User: The target is cytokinin riboside 5'-monophosphate phosphoribohydrolase, and the binder is a 67-residue minibinder.

Target sequence: MNICVFLSAADLDERYTGPARDFARLLGKAGHTLVWGGSDTGLMKVVADGVEEAGGRLVGVSVDFLAHKARPGVDEMVVAKDLAERKALLLAKSDAIVVMVGGTGTLDEATEILELKKHGKHSKPVVVLNTAGFYDGLKDQFRRMEEEGFLPVPLAGLALFADDAPTALAHLEENIASR

Starting design: PEYEKVNFPKFSPSDLETLISLAKALGMDDRIVDLFKALKRDPNVELSSEDKEALIDAIDRIMPYLF

Predicted starting complex, target first:
Amino acid sequence: MNICVFLSAADLDERYTGPARDFARLLGKAGHTLVWGGSDTGLMKVVADGVEEAGGRLVGVSVDFLAHKARPGVDEMVVAKDLAERKALLLAKSDAIVVMVGGTGTLDEATEILELKKHGKHSKPVVVLNTAGFYDGLKDQFRRMEEEGFLPVPLAGLALFADDAPTALAHLEENIASR
Amino acid sequence: PEYEKVNFPKFSPSDLETLISLAKALGMDDRIVDLFKALKRDPNVELSSEDKEALIDAIDRIMPYLF
């Protein structure tokens, strides 16, 4: 399946790069395709390296002004005209979504895909890989939204917060198998 | 070397607004901000090789904050 990963482009320490690499290796070993921002830097490079080393395929979605950062030798690279188109193509090319650590741009991507899922625009499985508890606060906020009646569907029907890579990948595989 | 042969990228006006805003927030030189603004006013503005390199370097410095 095509697994889209939303993530930081920053250089990070092993607390964050280790678990990201572990997920990337499991994804590649299972014969899946990575769909990601296409850049050969920071956490994006760590994940692409892990997938490629494990024999997985790489589909990048970049933007023209970042083309000089694009990873060479990928199976497919799509260059969007702007950041808005890049985000839309990432979703359109994927069967499942994983959210890794990142800034507010990563959260923008994540909350948009959850809103679209809530509105029935897609049924793709979504996992938040909660590396080192990075997303504990977001998990607590989403749980409170559910408890206070702001969600028309159960939170569990929108996303899973997974603490480790095997749990994350297993959830995606179990929830995509009915295609 | 091979990078220097690559055409200078094209930008959308919306992305230029993002780049200008982040360049200011990161305290980049006014020259960088003014070059992005010039591109927004006229996508075909003529830039020196030095100015093109400065903009590419600025994009690299902005990139960690795009996502």

How does this design sit?

Reply: Every structure and binding outcome here is a computer prediction, with nothing measured. The binder's P9, F11, D15, L19, I59 and L66 surround the target's F65. Its third helix runs past the target's H68 and K69, and its terminal F67 reaches toward the target's G103–T106.

User: The first trial is D60W+F67Q. D60 hydrogen-bonds to the target's H68 and touches K69; F67 lies against its M44, L66, L83 and R86.

Reply: The calculation strongly disfavors this, finding no reliable placement. Losing either the carboxylate or the aromatic ring could be responsible.

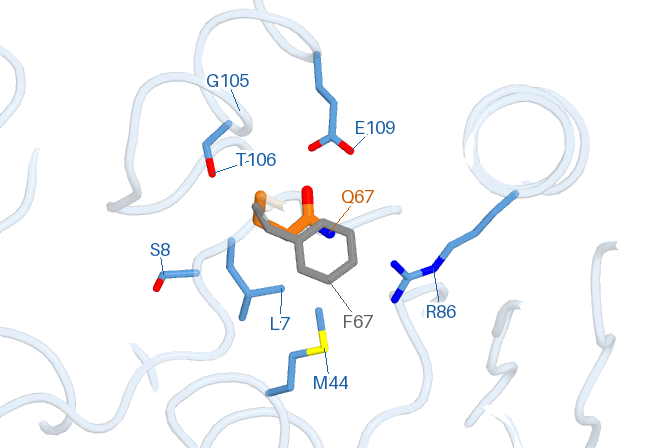
F67Q near the target's M44 and R86, with the old side chain gray, the new orange and target residues blue. The close-ups each come from a single predicted structure, whose polar contacts are dashed; the text counts only contacts that most of the models share.

User: What about L19I+I59T? Both original residues touch the target's F65, and I59 also meets H68.

Reply: Predicted binding is essentially unchanged, and the working design stays. Both replacements reach F65, though T59 misses H68, suggesting that contact is dispensable.

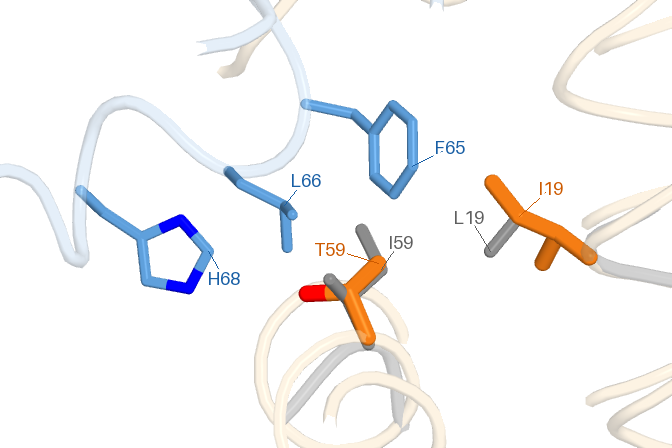
I59T and L19I with the target's F65 and H68.

User: Next is P9D+D60Y+M63E+F67Y. Besides changing D60 and F67, it replaces P9, against the target's D64 and F65, and M63, against its A9, T41, L66 and K69.

Reply: The modelled interface deteriorates. E63 hydrogen-bonds to the target's S39 and T41, and Y67 to R86, but D9 disengages and Y60 loses the H68 bond. The new polar contacts apparently cannot cover the losses.

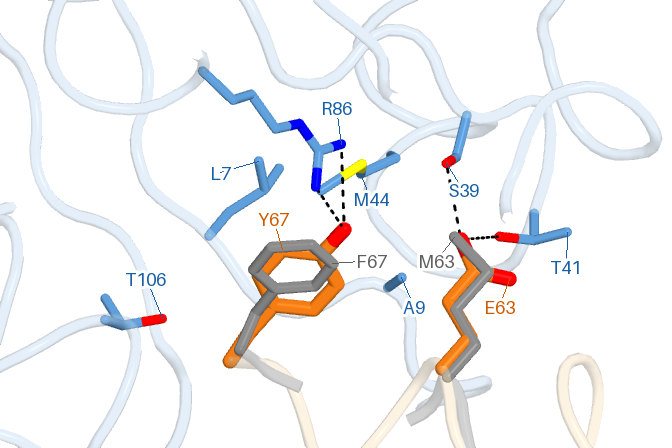
F67Y and M63E with the target's S39, T41 and R86.

User: And K10V+D60E+M63L+F67Y? The additional position, K10, only grazes the target's D64 and F65.

Reply: Predicted binding is greatly reduced. V10 remains peripheral and Y67 again bonds to the target's R86, while L63 misses K69 and E60 loses the H68 bond. Keeping the charge at position 60 may not suffice.

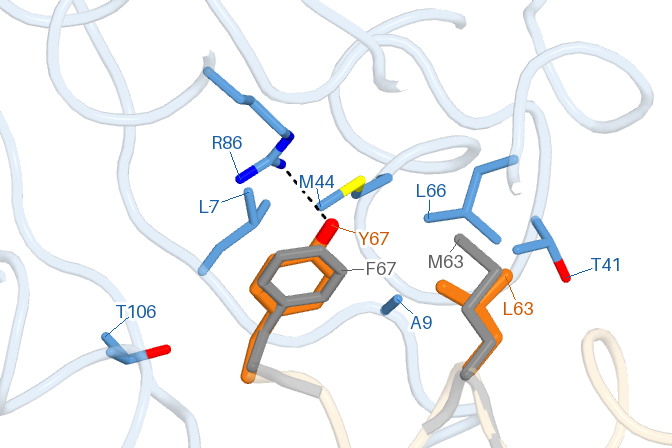
F67Y and M63L with the target's T41, M44 and R86.

User: D15L+I59D? D15 touches the target's F65, D82 and L83, hydrogen-bonding to the L83 backbone; I59 meets F65 and H68.

Reply: The pair is predicted to be very damaging, with no dependable bound arrangement. Leucine cannot supply that hydrogen bond, and a charge probably suits F65 poorly.

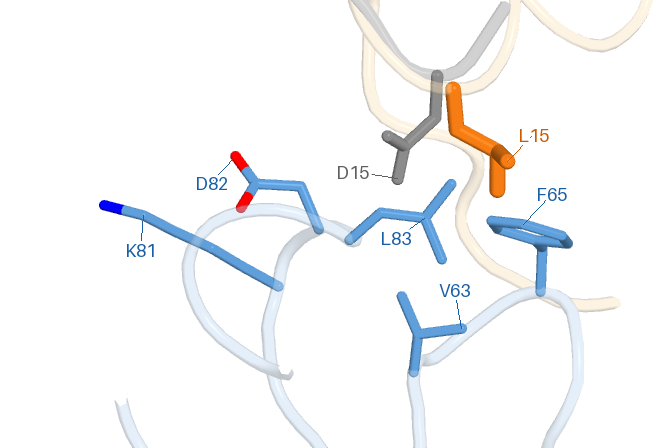
D15L, overlaid on the earlier pose, with the target's F65, D82 and L83.

User: L19F+L66I? Both leucines touch the target's F65, and the binder's L66 also meets the target's L66.

Reply: The modelled interface deteriorates sharply. F19 keeps F65, but I66 shifts to the target's L83, and the binder's I59 and M63 lose contacts. Shape seems to matter here as well as hydrophobicity.

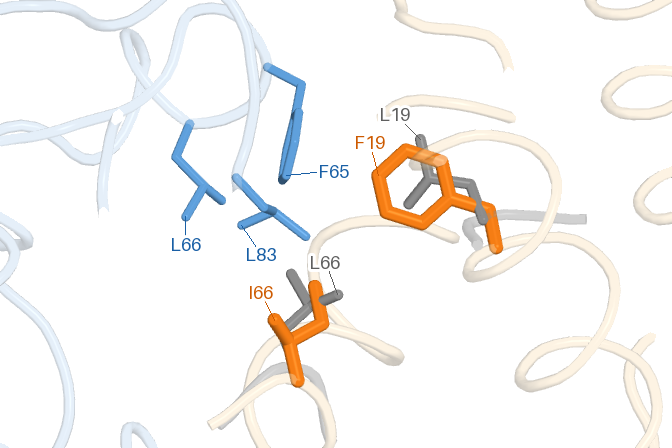
L66I and L19F with the target's F65, L66 and L83.

User: D15Y+F67Y changes two residues that touch the target's L83. What happens?

Reply: It is heavily disfavored by the calculation, and the pose becomes uncertain. Earlier Y67 variants still dock, which casts suspicion on the bulky Y15.

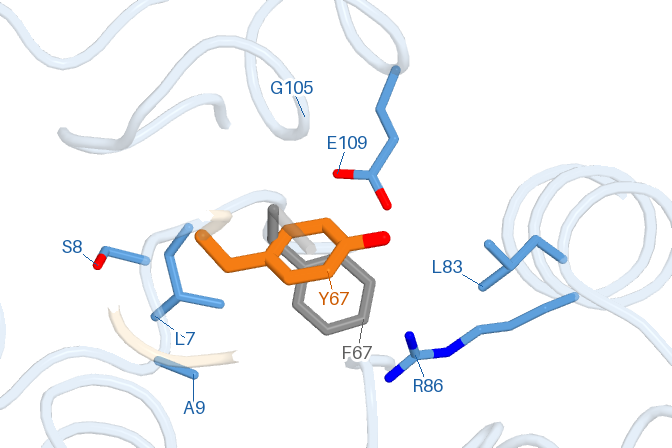
F67Y with the target's L83, R86 and G105.

User: D15V+L66H alters two neighbors of the target's F65. How does it fare?

Reply: Predicted binding falls steeply, and no convincing complex emerges. Valine cannot bond to the target's L83 backbone, and histidine adds polarity to a hydrophobic patch; either could matter.

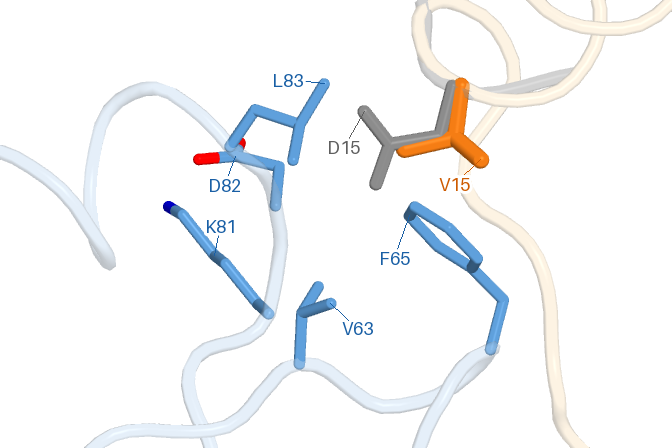
D15V with the target's F65, D82 and L83.

User: M28L+M63F? M28 has no consistent target contact, while M63 touches the target's A9, T41, L66 and K69.

Reply: Predicted binding is improved, making this the working design. F63 gives up the target's T41 but adds S39 and M44, while L28 stays off the interface. The ring plausibly fills the space better, though its effect is not isolated.

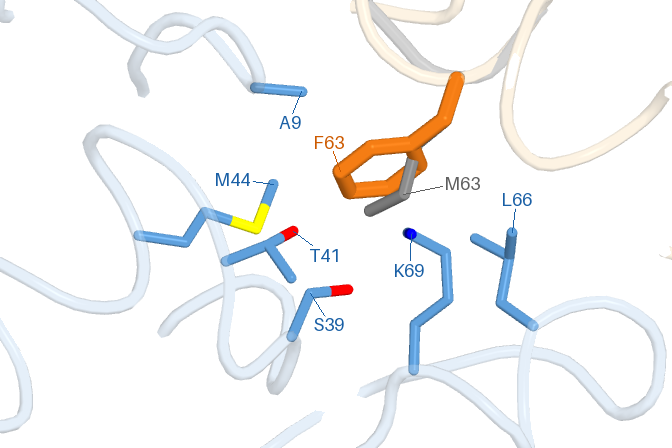
M63F with the target's A9, S39, M44 and L66.

User: I59M+D60L? I59 touches the target's F65 and H68; D60 bonds to H68 and now forms a salt bridge with K69.

Reply: The calculation disfavors it by a wide margin and cannot place the binder with confidence. Leucine can make neither polar interaction, a likely cost.

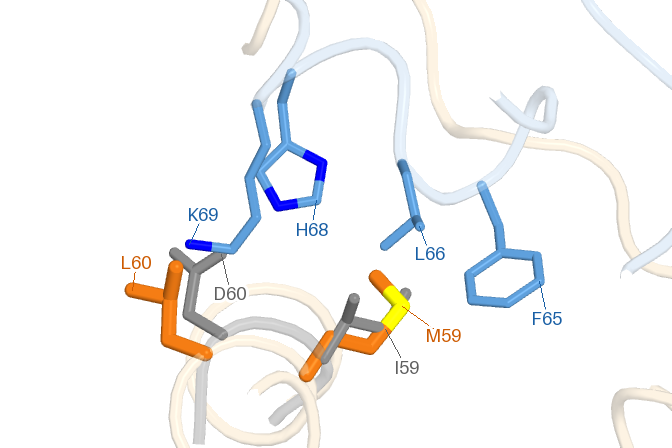
I59M and D60L with the target's F65, H68 and K69.

User: I59V+F67L shrinks the residues facing the target's F65 and M44, respectively. Does it help?

Reply: Predicted binding is reduced. V59 keeps F65, but L67 touches only the target's R86 and loses the backbone bonds to G105 and T106. A weakened terminal anchor is the likelier cause, since T59 is tolerated.

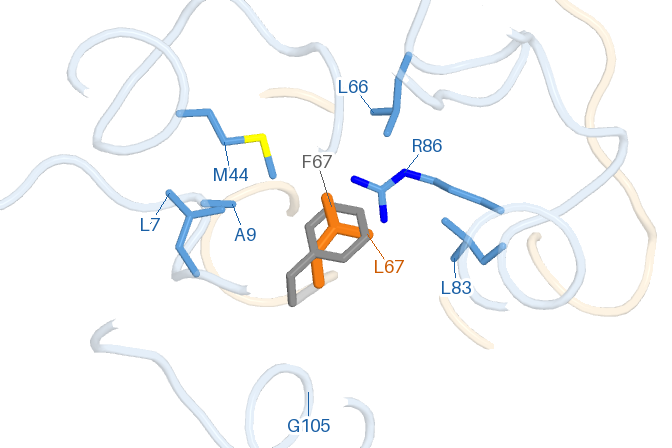
F67L with the target's M44, L83 and R86.

User: L66Y+F67L? Both original residues touch the target's L66.

Reply: This is predicted to be severely damaging. Y66 moves to the target's L83, and the binder's L19 loses F65. L67 makes backbone bonds without side-chain packing. Both hydrophobic clusters appear disturbed.

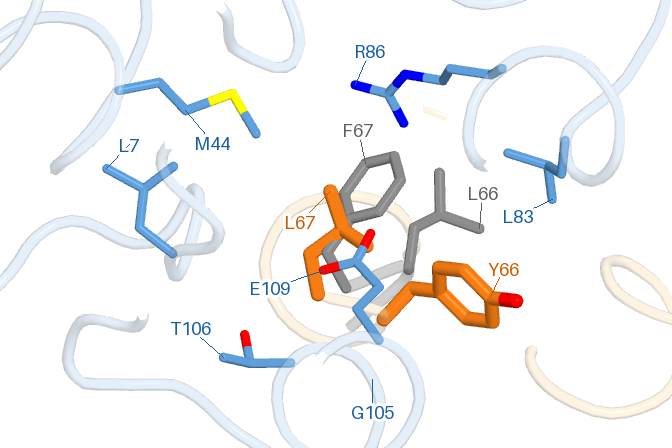
F67L and L66Y with the target's L83, R86 and T106.

User: D15H+F67Q replaces the residues bonded to the target's L83 and T106. What follows?

Reply: The modelled interface deteriorates drastically, leaving no trustworthy pose. Glutamine keeps the same backbone atoms, so these positions seem to need particular side chains too.

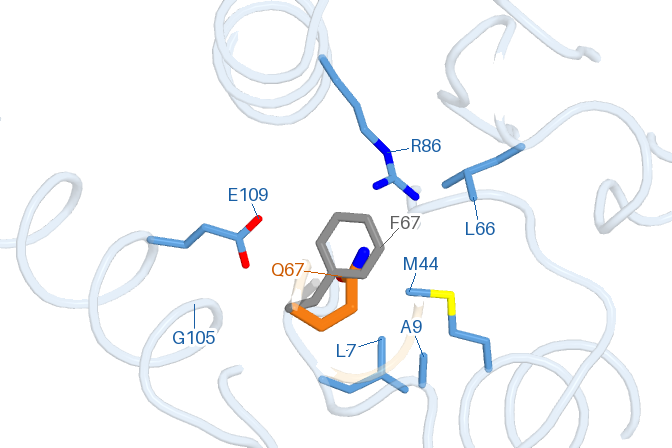
F67Q with the target's M44, R86 and G105.

User: P9N+K10N+I56Y+F63W? P9 touches the target's D64 and F65, K10's backbone bonds to D64, I56 meets H68, and F63 reaches M44.

Reply: Predicted binding is much reduced. N10 bonds to the target's D64 and Y56 keeps H68, but N9 disengages and W63 misses M44. Tryptophan may be too large to settle as phenylalanine does.

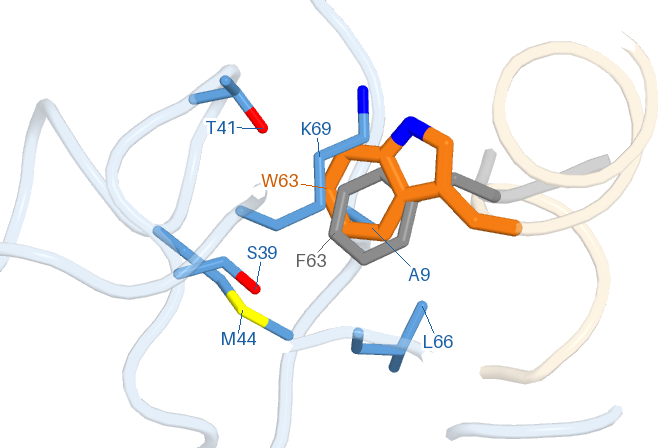
F63W with the target's A9, S39 and M44.

User: E2K+S12A+F36Y+I59V? E2 and F36 make no lasting target contact, S12 skims the target's K81 and D82, and I59 touches F65 and H68.

Reply: The set is predicted to be advantageous and becomes the working design. A12 rests against the target's D82, V59 keeps both partners, and K2 and Y36 stay uninvolved. Closer packing at position 12 may help, but credit cannot be assigned.

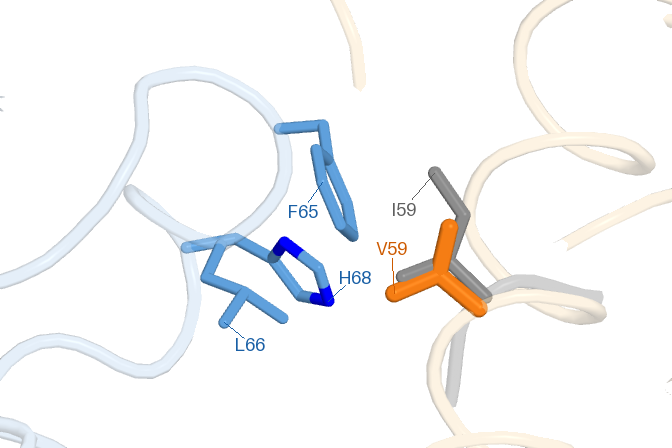
I59V with the target's F65, L66 and H68.

User: P9M+F63Y? P9 lies on the target's D64 and F65, and F63's partners include S39 and M44.

Reply: The calculation strongly disfavors the pair. M9 keeps only F65, while Y63 hydrogen-bonds to S39 but loses M44. The hydroxyl may draw the ring out of position, and proline's rigidity may be missed.

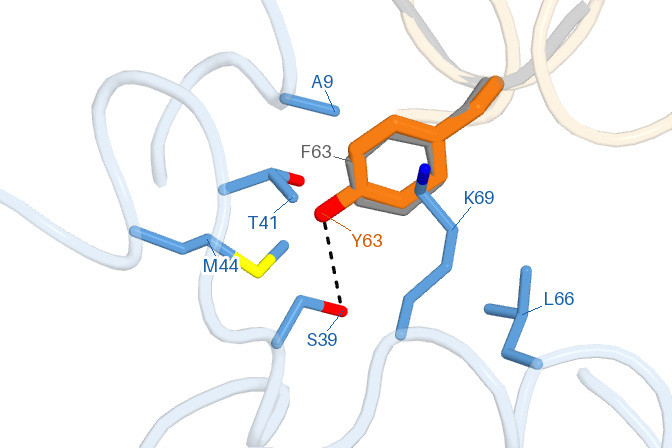
F63Y with the target's S39, M44 and K69.

User: V6E+T18I? Neither original residue contacts the target consistently.

Reply: The modelled interface improves, and both replacements join the working design. E6 stays clear and I18 merely brushes the target's L83, so the contacts do not explain the gain.

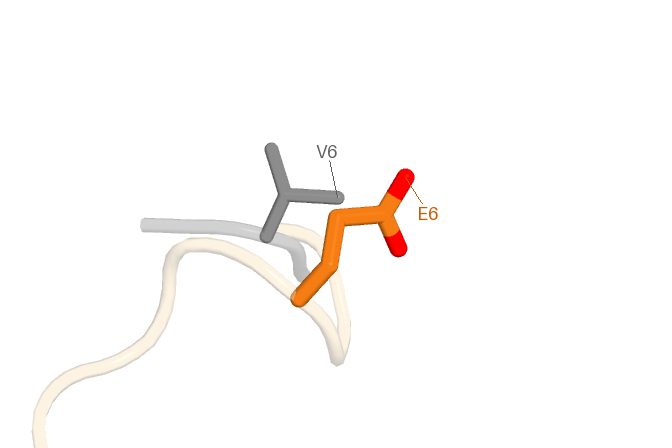
V6E, with no target residue near enough to draw.

User: D15T+F67D? D15 bonds to the target's L83 backbone, and F67 rests on its M44, L83 and R86.

Reply: Predicted binding is greatly reduced. T15 touches only the target's F65. D67 bonds to the backbone at A9 and T104–T106, but loses the ring's packing and sits near the target's E109, probably causing charge repulsion.

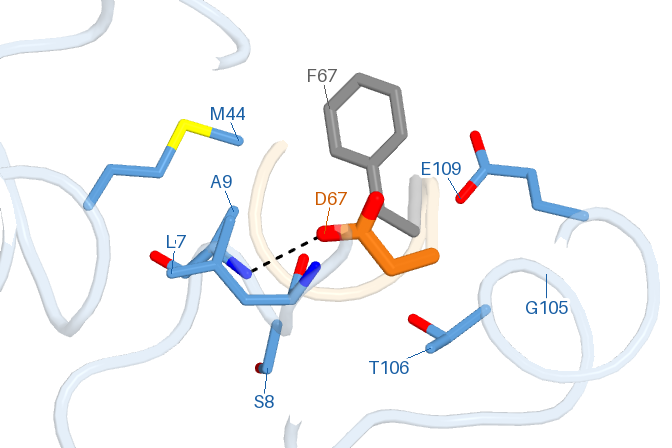
F67D with the target's A9, T106 and E109.

User: Which design comes out best, and what does this target want?

Reply: The best carries E2K+V6E+S12A+T18I+M28L+F36Y+I59V+M63F, with a confidently modelled interface and predicted binding far above the start.

Final design: PKYEKENFPKFAPSDLEILISLAKALGLDDRIVDLYKALKRDPNVELSSEDKEALIDAVDRIFPYLF

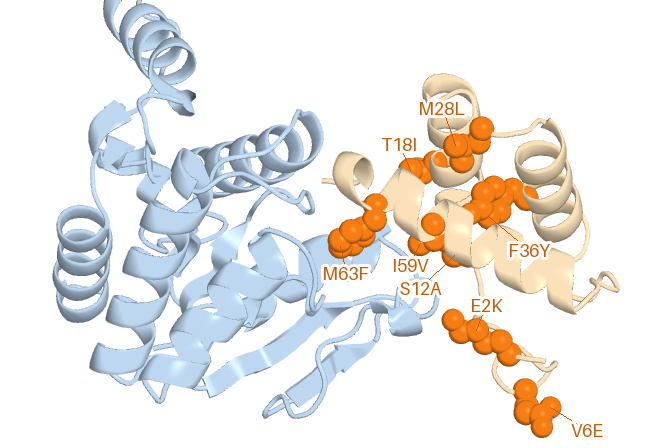
The final complex, with the target pale blue, the binder pale orange and changed side chains as orange spheres.

The predictions favor a hydrophobic cradle for the target's F65, built from the binder's P9, F11, L19, V59 and L66, with some latitude at 19 and 59. They favor phenylalanine at 63 and 67, both reaching the target's M44, with the backbone of 67 bonded to G105 and T106. Aspartate is preferred at 15, for the target's L83 backbone, and at 60, for its H68 and K69.

They argue against replacing either aspartate, P9 or the binder's L66, enlarging the ring at 63, or trading the terminal ring for a smaller or polar side chain, particularly an acid near the target's E109. Extra hydrogen bonds do not appear to compensate for lost packing. Since every trial combines replacements, each single-position preference remains an inference.